# Design review: a nanobody against the Serratia tail fiber assembly protein

Target, tail fiber assembly protein from Serratia (possibly one domain of it): MIMKNLKNLKQYTPNEPALGTTVAYLRDEGGNDWYESQKDFSADTVKVAYDADGIIWAVARDVSMLWPINLSVAEVSEKSAPRKLSDTGTWVFNDEKIIPRTYTKEEYKAQAQAQKELLLDEANKKPRLGKLN

Starting binder, a nanobody of 121 residues: QVQLQESGGGVVGPGGSLRLACAFSGRTDEIFNLAWFRQTPGEERDFVAAIFRGGGGTSYGDFVEGRFTITRDNAKNTVNLQMNFLKPEDTADYYCAAFVRLDGGLYLSYWGQGTQVTVSS

Predicted structure:
């Protein structure tokens, strides 16, 4: 089975374009229409829409449930899909498989600082047991 | 059944900032994705930014280069585009778009009328 991977789907207007209420269209880098390309995906696979960094922002078994504007779409076998796969930015597609997202040192620092500030804010709202200044 | 109205466009010098707002109304619970596009006369629309349903992820066109930020305010039914470090190349009509999925897997686009951004040197 050939696993489909469509790159960089972008909005386009077919020969009779109109502004306002109309059917919207996407095509990949090779000019392949998104609606036509959907039939090339297997029904039994998991489809993921991912950005230029590989971060997954949409997940579906039914490929027609994806509107992957400015995203790429790949499919993986059901056995290859992590059980905790989600569309919340914590998973990456790396051209072959879905893996947990790793963060840069700077991103980890920012996360730790944000968590520290949240905990300090919570502490300021509660009386401290056994410690009164 | 989704109406969109942009605001916040104007004239600014290079390096300046503008904040665009898009108010959306109607069947807003049916909106699948929200996006900003821009267009210059005689050219196809260029993708600027999108904000995705669910986890709040965003994507940007390559030309944005970290200068723009898309955000959504569900309480106000707005989607905003903060544009910093503007260049003359950013001069365009900016359009807000909403994408709504139909039964059967087709998507409709709804567009505002656009707001002009002019970056003059």

Everything said here about structure or binding comes from computed predictions, not from measurements. Binder residues are numbered sequentially along the chain, not by an antibody scheme.

The site on the target is largely greasy, with polar edges. Trp57 lies in a strand, Tyr35, Ser64 and Met65 in helices, and Gln11, Thr22, Val23, Ala24, Trp67, Ile69, Asn70, Leu71 and Asp87 in loops. The binder's CDR3 runs beside target Thr22 to Ala24, pairing backbone to backbone through Tyr107 and Ser109. Phe99 packs on Ala24, Trp67 and Ile69, and Arg101 hydrogen-bonds Ser64. In CDR2, Phe52 covers Trp57, Ile69 and Leu71. In CDR1, Asn33 bonds to the backbone of Trp67, while framework Phe37 and Phe47 pack around Ile69.

## Step 1: T58K + L108F

Thr58, in CDR2, only grazes target Trp57. Leu108, in CDR3, packs on target Thr22 and Val23. For the binder in complex with the target, the double mutant is predicted to be an affinity-neutral change, so the working design stays as it is. Lys58 makes light contact with Trp57 and Leu71, and Phe108 rests on the same two residues as the leucine did. One greasy side chain replaces another at 108, which probably explains why little changes.

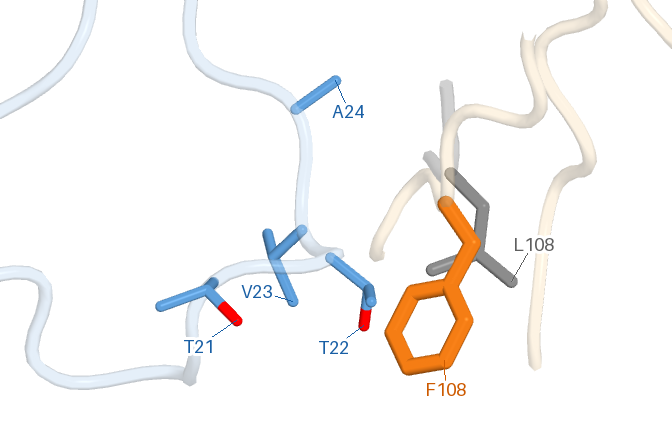
Close-up of L108F, with the old side chain in gray, the new one in orange and target residues Thr21, Thr22, Val23 and Ala24 in blue. In every panel, a dashed line is a polar contact in that particular model; only those that persist from model to model count as bonds in the text.

## Step 2: S59N + S109I

Ser59, in CDR2, lightly touches target Ile69 and Asn70. Ser109, in CDR3, pairs its backbone with that of Thr22. Following S59N + S109I, binding to the target is predicted to be reduced, and the pair is not kept. Asn59 gains a hydrogen bond to the backbone of Ile69 and packs on Leu71. Ile109 keeps the backbone pairing and adds packing on Ala24. Elsewhere, though, binder Asn33 loses its bond to the backbone of Trp67, a polar contact that the new ones may not repay.

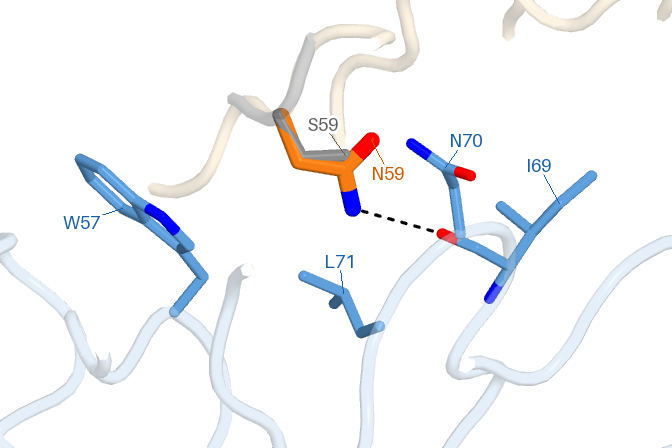
Close-up of S59N, the old binder laid onto the new pose, with target residues Trp57, Ile69, Asn70 and Leu71.

## Step 3: F52D + Y107N

Phe52 packs on target Trp57, Ile69 and Leu71. Tyr107 does several jobs: its backbone pairs with Ala24 and bonds to Tyr35, its side chain bonds to the backbone of Ser64, and its ring packs on Trp67. What this variant does to predicted binding, relative to the working design, is reduce it severely; both mutations are dropped. The model finds no reliable placement for either new residue. Both swaps trade an aromatic ring for a small polar or charged group, a likely poor match for the tryptophans here.

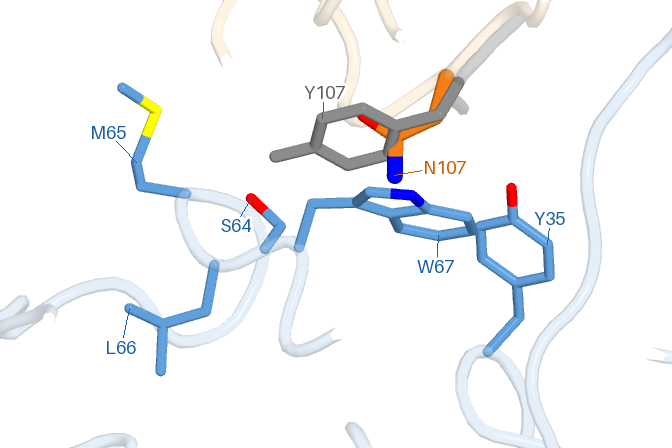
Close-up of Y107N, the variant laid onto the earlier design's pose, with target residues Tyr35, Ser64, Met65, Leu66 and Trp67.

## Step 4: N33I + Y107H

Asn33 in CDR1 hydrogen-bonds the backbone of target Trp67, and Tyr107 holds Ala24, Tyr35, Ser64 and Trp67 as before. Here's the read on N33I + Y107H: probably a large loss in predicted affinity, and the working design is unchanged. Neither Ile33 nor His107 settles into a position that can be trusted. Isoleucine's side chain cannot hydrogen-bond, so the Asn33 contact is presumably gone, but the separate cost of each mutation is unknown.

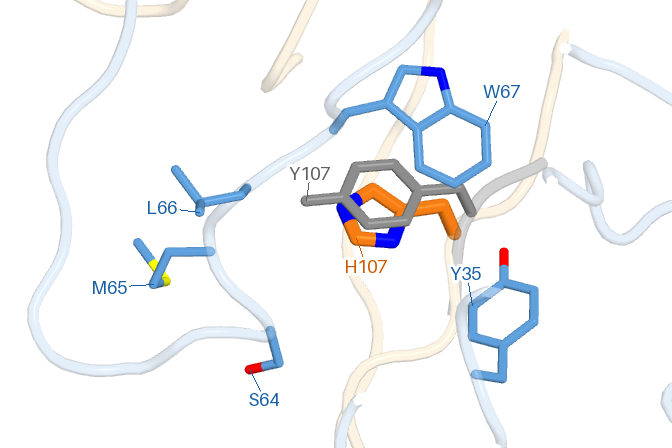
Close-up of Y107H, with target residues Tyr35, Ser64, Met65, Leu66 and Trp67.

## Step 5: G57M + Y110S

Gly57 sits in CDR2 and just brushes target Trp57. Tyr110, late in CDR3, has no lasting contact with the target. G57M + Y110S on the binder: predicted binding is far down against the working design, which therefore stands. The modelled interface is too uncertain to assign contacts to Met57 or Ser110, so the contacts do not explain the size of the drop.

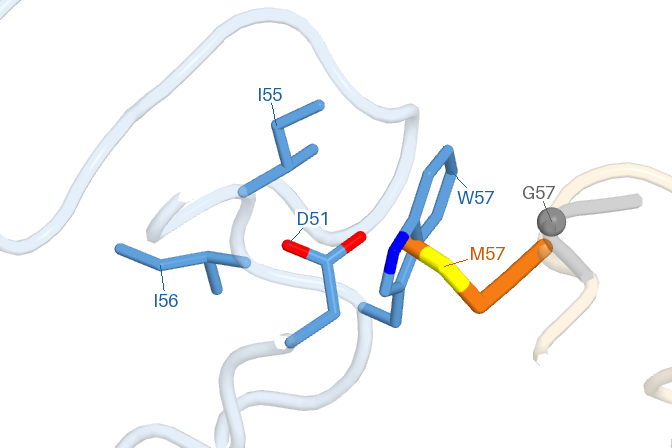
Close-up of G57M, the variant laid onto the earlier design's pose, with target residues Asp51, Ile55, Ile56 and Trp57.

## Step 6: N33E + G57V

Asn33 again supplies the hydrogen bond to the backbone of target Trp67, and Gly57 again brushes Trp57. Assuming the binder acquires N33E + G57V, the complex is predicted to be less stable, and neither mutation is carried forward. Val57 now packs on Trp57, but Glu33 merely skims Trp67 and Ile69. Phe52 lets go of Leu71, and Arg101 and Tyr107 each lose a hydrogen bond to Ser64. A negative charge beside greasy target residues is a plausible part of the problem.

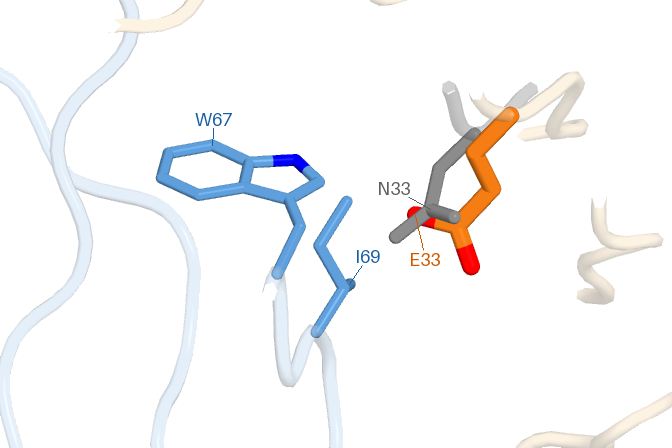
Close-up of N33E, with target residues Trp67 and Ile69.

## Step 7: F52L + Y107L

Phe52 still covers target Trp57, Ile69 and Leu71, and Tyr107 still combines its hydrogen bonds with packing on Trp67. For the binder in complex with the target, F52L + Y107L is predicted to be a strongly affinity-reducing change, and the working design is kept. The new leucines have no dependable modelled position. They are greasy but not aromatic, which suggests that greasiness alone does not replace the two rings.

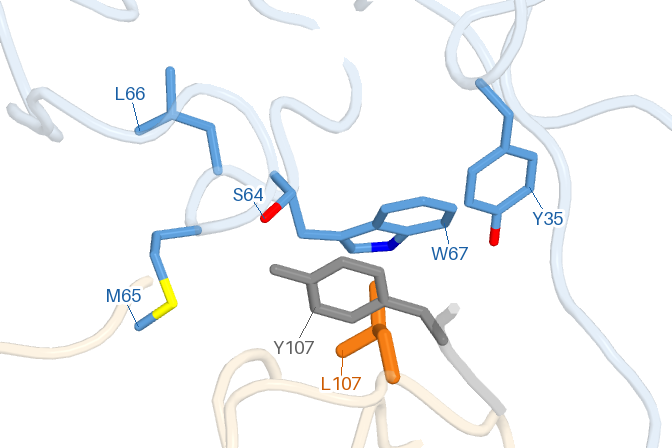
Close-up of Y107L, the variant laid onto the earlier design's pose, with target residues Tyr35, Ser64, Met65, Leu66 and Trp67.

## Step 8: F52L + Y107K

The same two positions change, with the same starting contacts: Phe52 on target Trp57, Ile69 and Leu71, and Tyr107 on Ala24, Tyr35, Ser64 and Trp67. Following F52L + Y107K, binding is predicted to be greatly reduced, so neither mutation is adopted. Again the model cannot place the new side chains with confidence. Lysine brings length and charge but no ring, probably a poor trade next to Trp67.

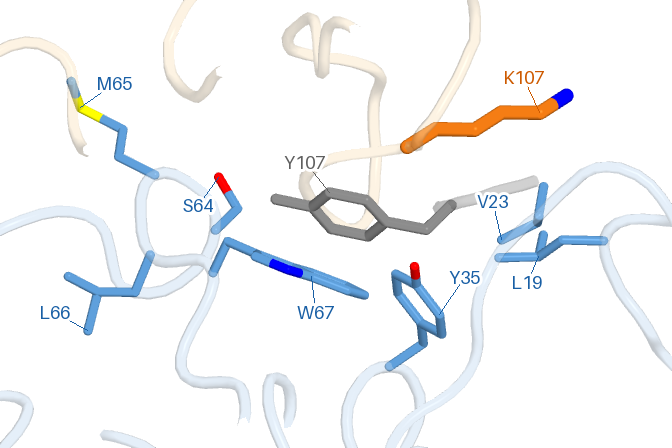
Close-up of Y107K, with target residues Leu19, Val23, Tyr35, Ser64, Met65, Leu66 and Trp67.

## Step 9: G57F + L108F

Gly57 brushes target Trp57, and Leu108 packs on Thr22 and Val23. What G57F + L108F does to predicted binding, relative to the working design, is reduce it by a wide margin; the pair is set aside. Phe57 packs on Trp57 and Leu71, Phe108 keeps the leucine's contacts, and Ser59 gains a bond to Asn70. In exchange, Phe32 loses Trp67 and Asn33 loses its bond to that residue's backbone. L108F appears harmless beside T58K in step 1, so suspicion falls on the bulk at 57, though no variant tests it alone.

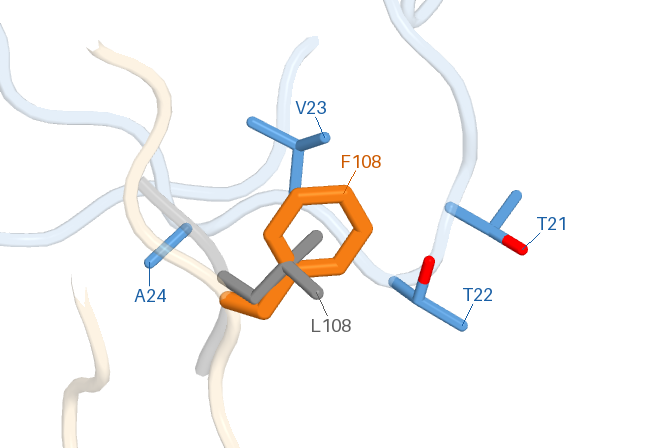
Close-up of L108F, with target residues Thr21, Thr22, Val23 and Ala24.

## Step 10: S59Y + F99G

Ser59 lightly touches target Ile69 and Asn70, while Phe99 in CDR3 packs on Ala24, Trp67 and Ile69. Here's the read on S59Y + F99G: probably a large loss in predicted affinity, with the working design retained. Neither Tyr59 nor Gly99 has a pose worth interpreting. Glycine has no side chain to fill the space of Phe99, a likely contributor.

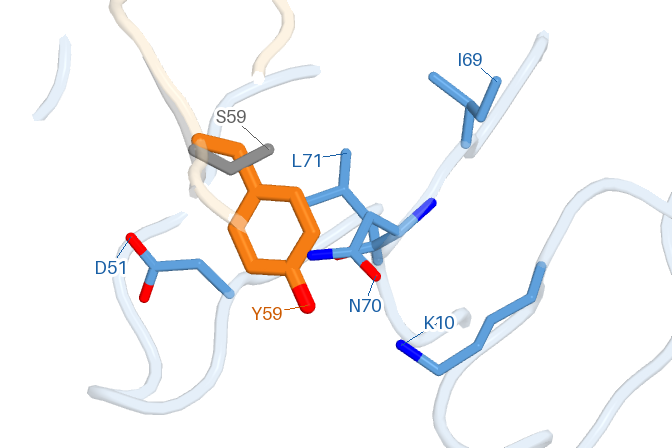
Close-up of S59Y, the variant laid onto the earlier design's pose, with target residues Lys10, Asp51, Ile69, Asn70 and Leu71.

## Step 11: F32N + Y107F

Phe32, in CDR1, packs on target Met65 and Trp67. Tyr107 has its usual backbone bonds, its side-chain bond to the backbone of Ser64 and its packing on Trp67. F32N + Y107F on the binder: predicted binding is up against the working design, and both mutations are carried forward. Asn32 now only skims Met65 and Trp67. Phe107 keeps the backbone bonds, gives up the one to Ser64, and packs on Leu66 as well as Trp67. A purely greasy ring may suit that pocket better, but the two contributions cannot be separated.

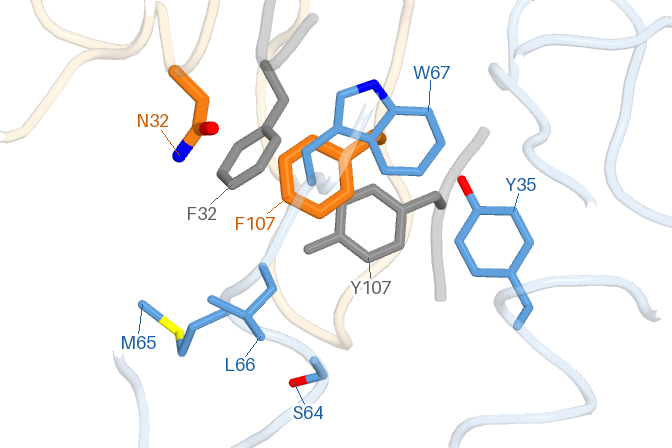
Close-up of Y107F and F32N, with target residues Tyr35, Ser64, Met65, Leu66 and Trp67.

## Step 12: G57W + S109L

Gly57 brushes target Trp57, and Ser109 pairs its backbone with Thr22. Assuming the binder acquires G57W + S109L, the complex is predicted to be less stable, so the design from step 11 stays. Contacts actually accumulate: Trp57 of the binder packs on the target's own Trp57 and on Leu71, Leu109 adds Ala24, Ser59 bonds to Asn70, and Leu106 reaches Val23. Only Phe37's packing on Ile69 is lost. The contact changes do not readily account for the result; strain from the added bulk is one possibility.

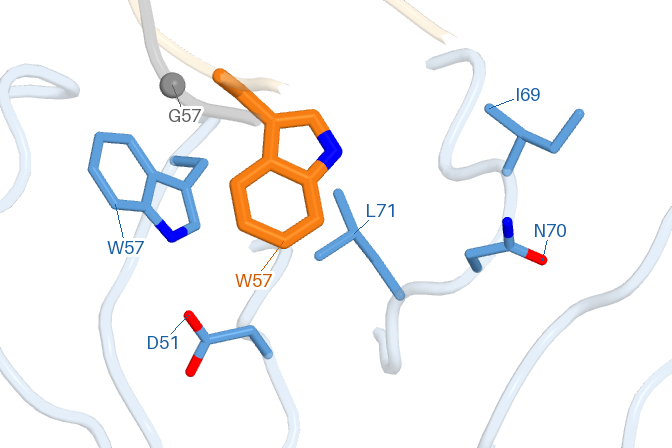
Close-up of G57W, with target residues Asp51, Trp57, Ile69, Asn70 and Leu71.

## Step 13: G57K + L108K

Gly57 has its light touch on target Trp57, and Leu108 packs on Thr22 and Val23. For the binder in complex with the target, G57K + L108K is predicted to be an affinity-reducing change, and it is not kept. Lys57 packs on Trp57 and Asp87 and bonds to the backbone of Asp87. Lys108 holds Thr22 but loses Val23, and Phe52 comes off Trp57. Lost greasy packing probably outweighs the new polar contact.

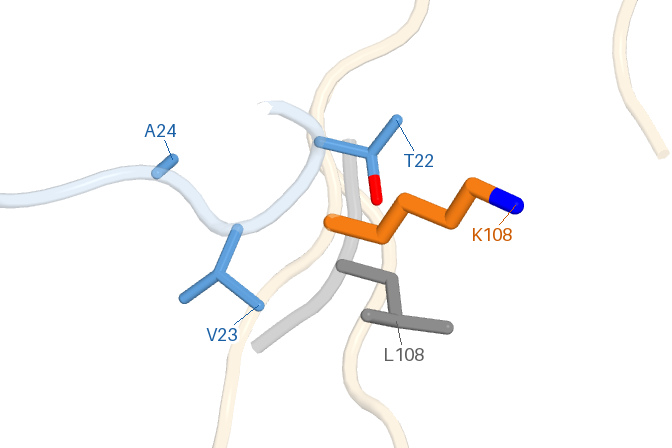
Close-up of L108K, with target residues Thr22, Val23 and Ala24.

## Step 14: G55K + S109H

Gly55, in CDR2, pairs its backbone with target Asp87, and Ser109 does the same with Thr22. Following G55K + S109H, binding is predicted to be essentially unaltered, and the working design does not change. Lys55 loses the pairing and only skims Asp87 and Thr88. His109 keeps its own pairing, bonds to the backbone of Thr21 and packs on Thr22 and Ala24. Gains at one end may offset the loss at the other.

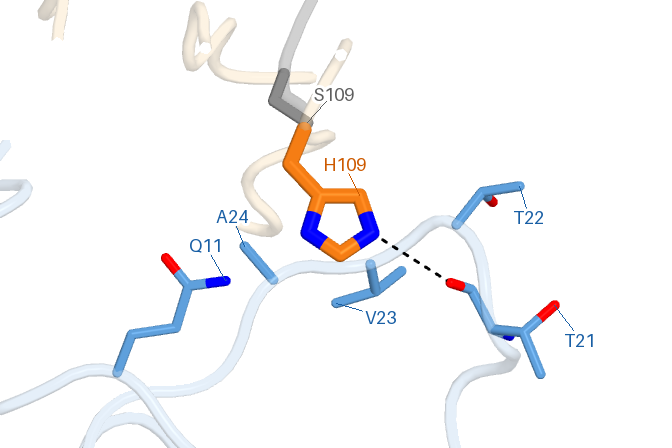
Close-up of S109H, with target residues Gln11, Thr21, Thr22, Val23 and Ala24.

## Step 15: F99Y + L108T

Phe99 packs on target Ala24, Trp67 and Ile69; Leu108 packs on Thr22 and Val23. What F99Y + L108T does to predicted binding, relative to the working design, is improve it, and both mutations are carried forward. Tyr99 keeps all the phenylalanine's packing and adds Gln11, through both packing and a hydrogen bond. Thr108 exchanges greasy packing for a side-chain bond to the backbone of Thr22. Added polar contacts at a polar edge are the likely reason, with credit shared between the two.

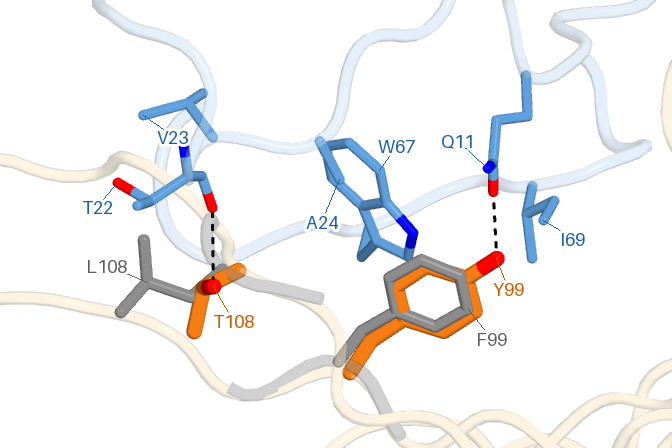
Close-up of F99Y and L108T, with target residues Gln11, Thr22, Val23, Ala24, Trp67 and Ile69.

## Step 16: G54K + F107D

Gly54, in CDR2, brushes target Asp87. Phe107 packs on Leu66 and Trp67 and makes backbone bonds to Ala24 and Tyr35. Here's the read on G54K + F107D: probably a large loss in predicted affinity, so the design from step 15 remains. Lys54 finds no lasting partner. Asp107 retains the backbone bonds and Trp67 but loses Leu66, and Arg101 drops its bond to the Ser64 side chain. A charged group is probably a poor replacement for a ring among greasy neighbors.

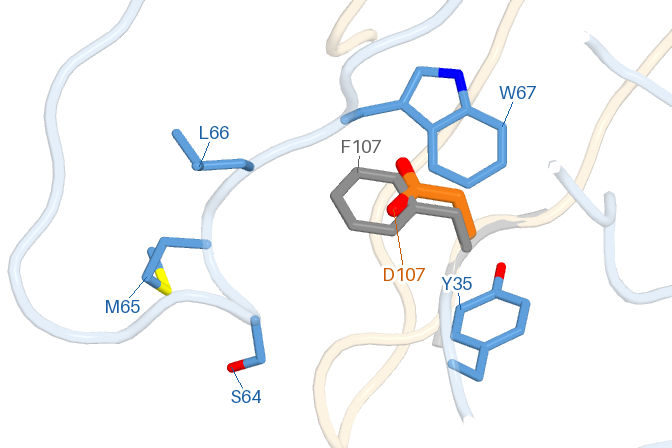
Close-up of F107D, with target residues Tyr35, Ser64, Met65, Leu66 and Trp67.

## The final design

The best design overall is the one from step 15, carrying F32N, F99Y, Y107F and L108T. It is predicted to bind better than the starting nanobody, through a confidently modelled interface.

Final binder: QVQLQESGGGVVGPGGSLRLACAFSGRTDEINNLAWFRQTPGEERDFVAAIFRGGGGTSYGDFVEGRFTITRDNAKNTVNLQMNFLKPEDTADYYCAAYVRLDGGLFTSYWGQGTQVTVSS

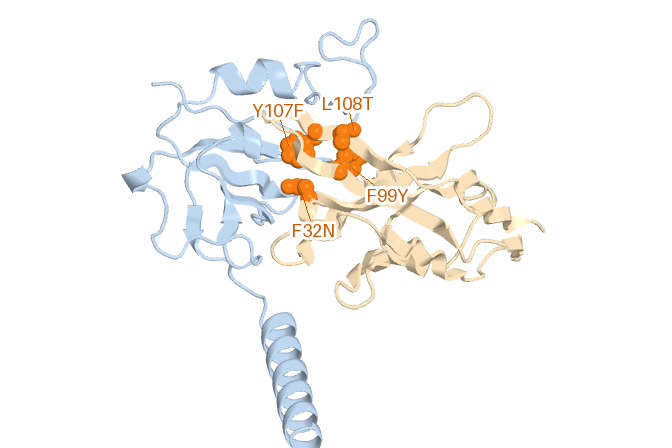
The whole final complex, target in pale blue and binder in pale orange, with the side chains that differ from the start as orange spheres.

## What this target wants from a binder

The predictions favor a CDR3 that lies along target Thr22 to Ala24 and puts an aromatic ring at 107, against Leu66 and Trp67. Phenylalanine is in the best design and tyrosine in the start; Asn, His, Leu, Lys and Asp all appear in much weaker variants, though always with a second mutation. Position 99 also favors a ring, ideally tyrosine, which can reach Gln11 as well. At 108, threonine looks best, phenylalanine is tolerated in one pairing, and lysine looks unhelpful.

Phe52 is best left as an aromatic covering Trp57 and Leu71, though its replacements were tested only alongside changes at 107. Asn33 is worth keeping for its bond to the backbone of Trp67, and Arg101, never varied, holds Ser64. Asparagine is acceptable at 32, at least with Phe107.

The clearest caution concerns Gly57: Met, Val, Phe, Trp and Lys all accompany predicted losses, even where they add contacts, so keeping it small is the safer choice. At 109, isoleucine and leucine appear in weaker variants, while histidine appears in a neutral one. More contacts alone are a poor guide here; the predictions favor keeping the central rings and hydrogen bonds undisturbed, then adding polar reach at the edges.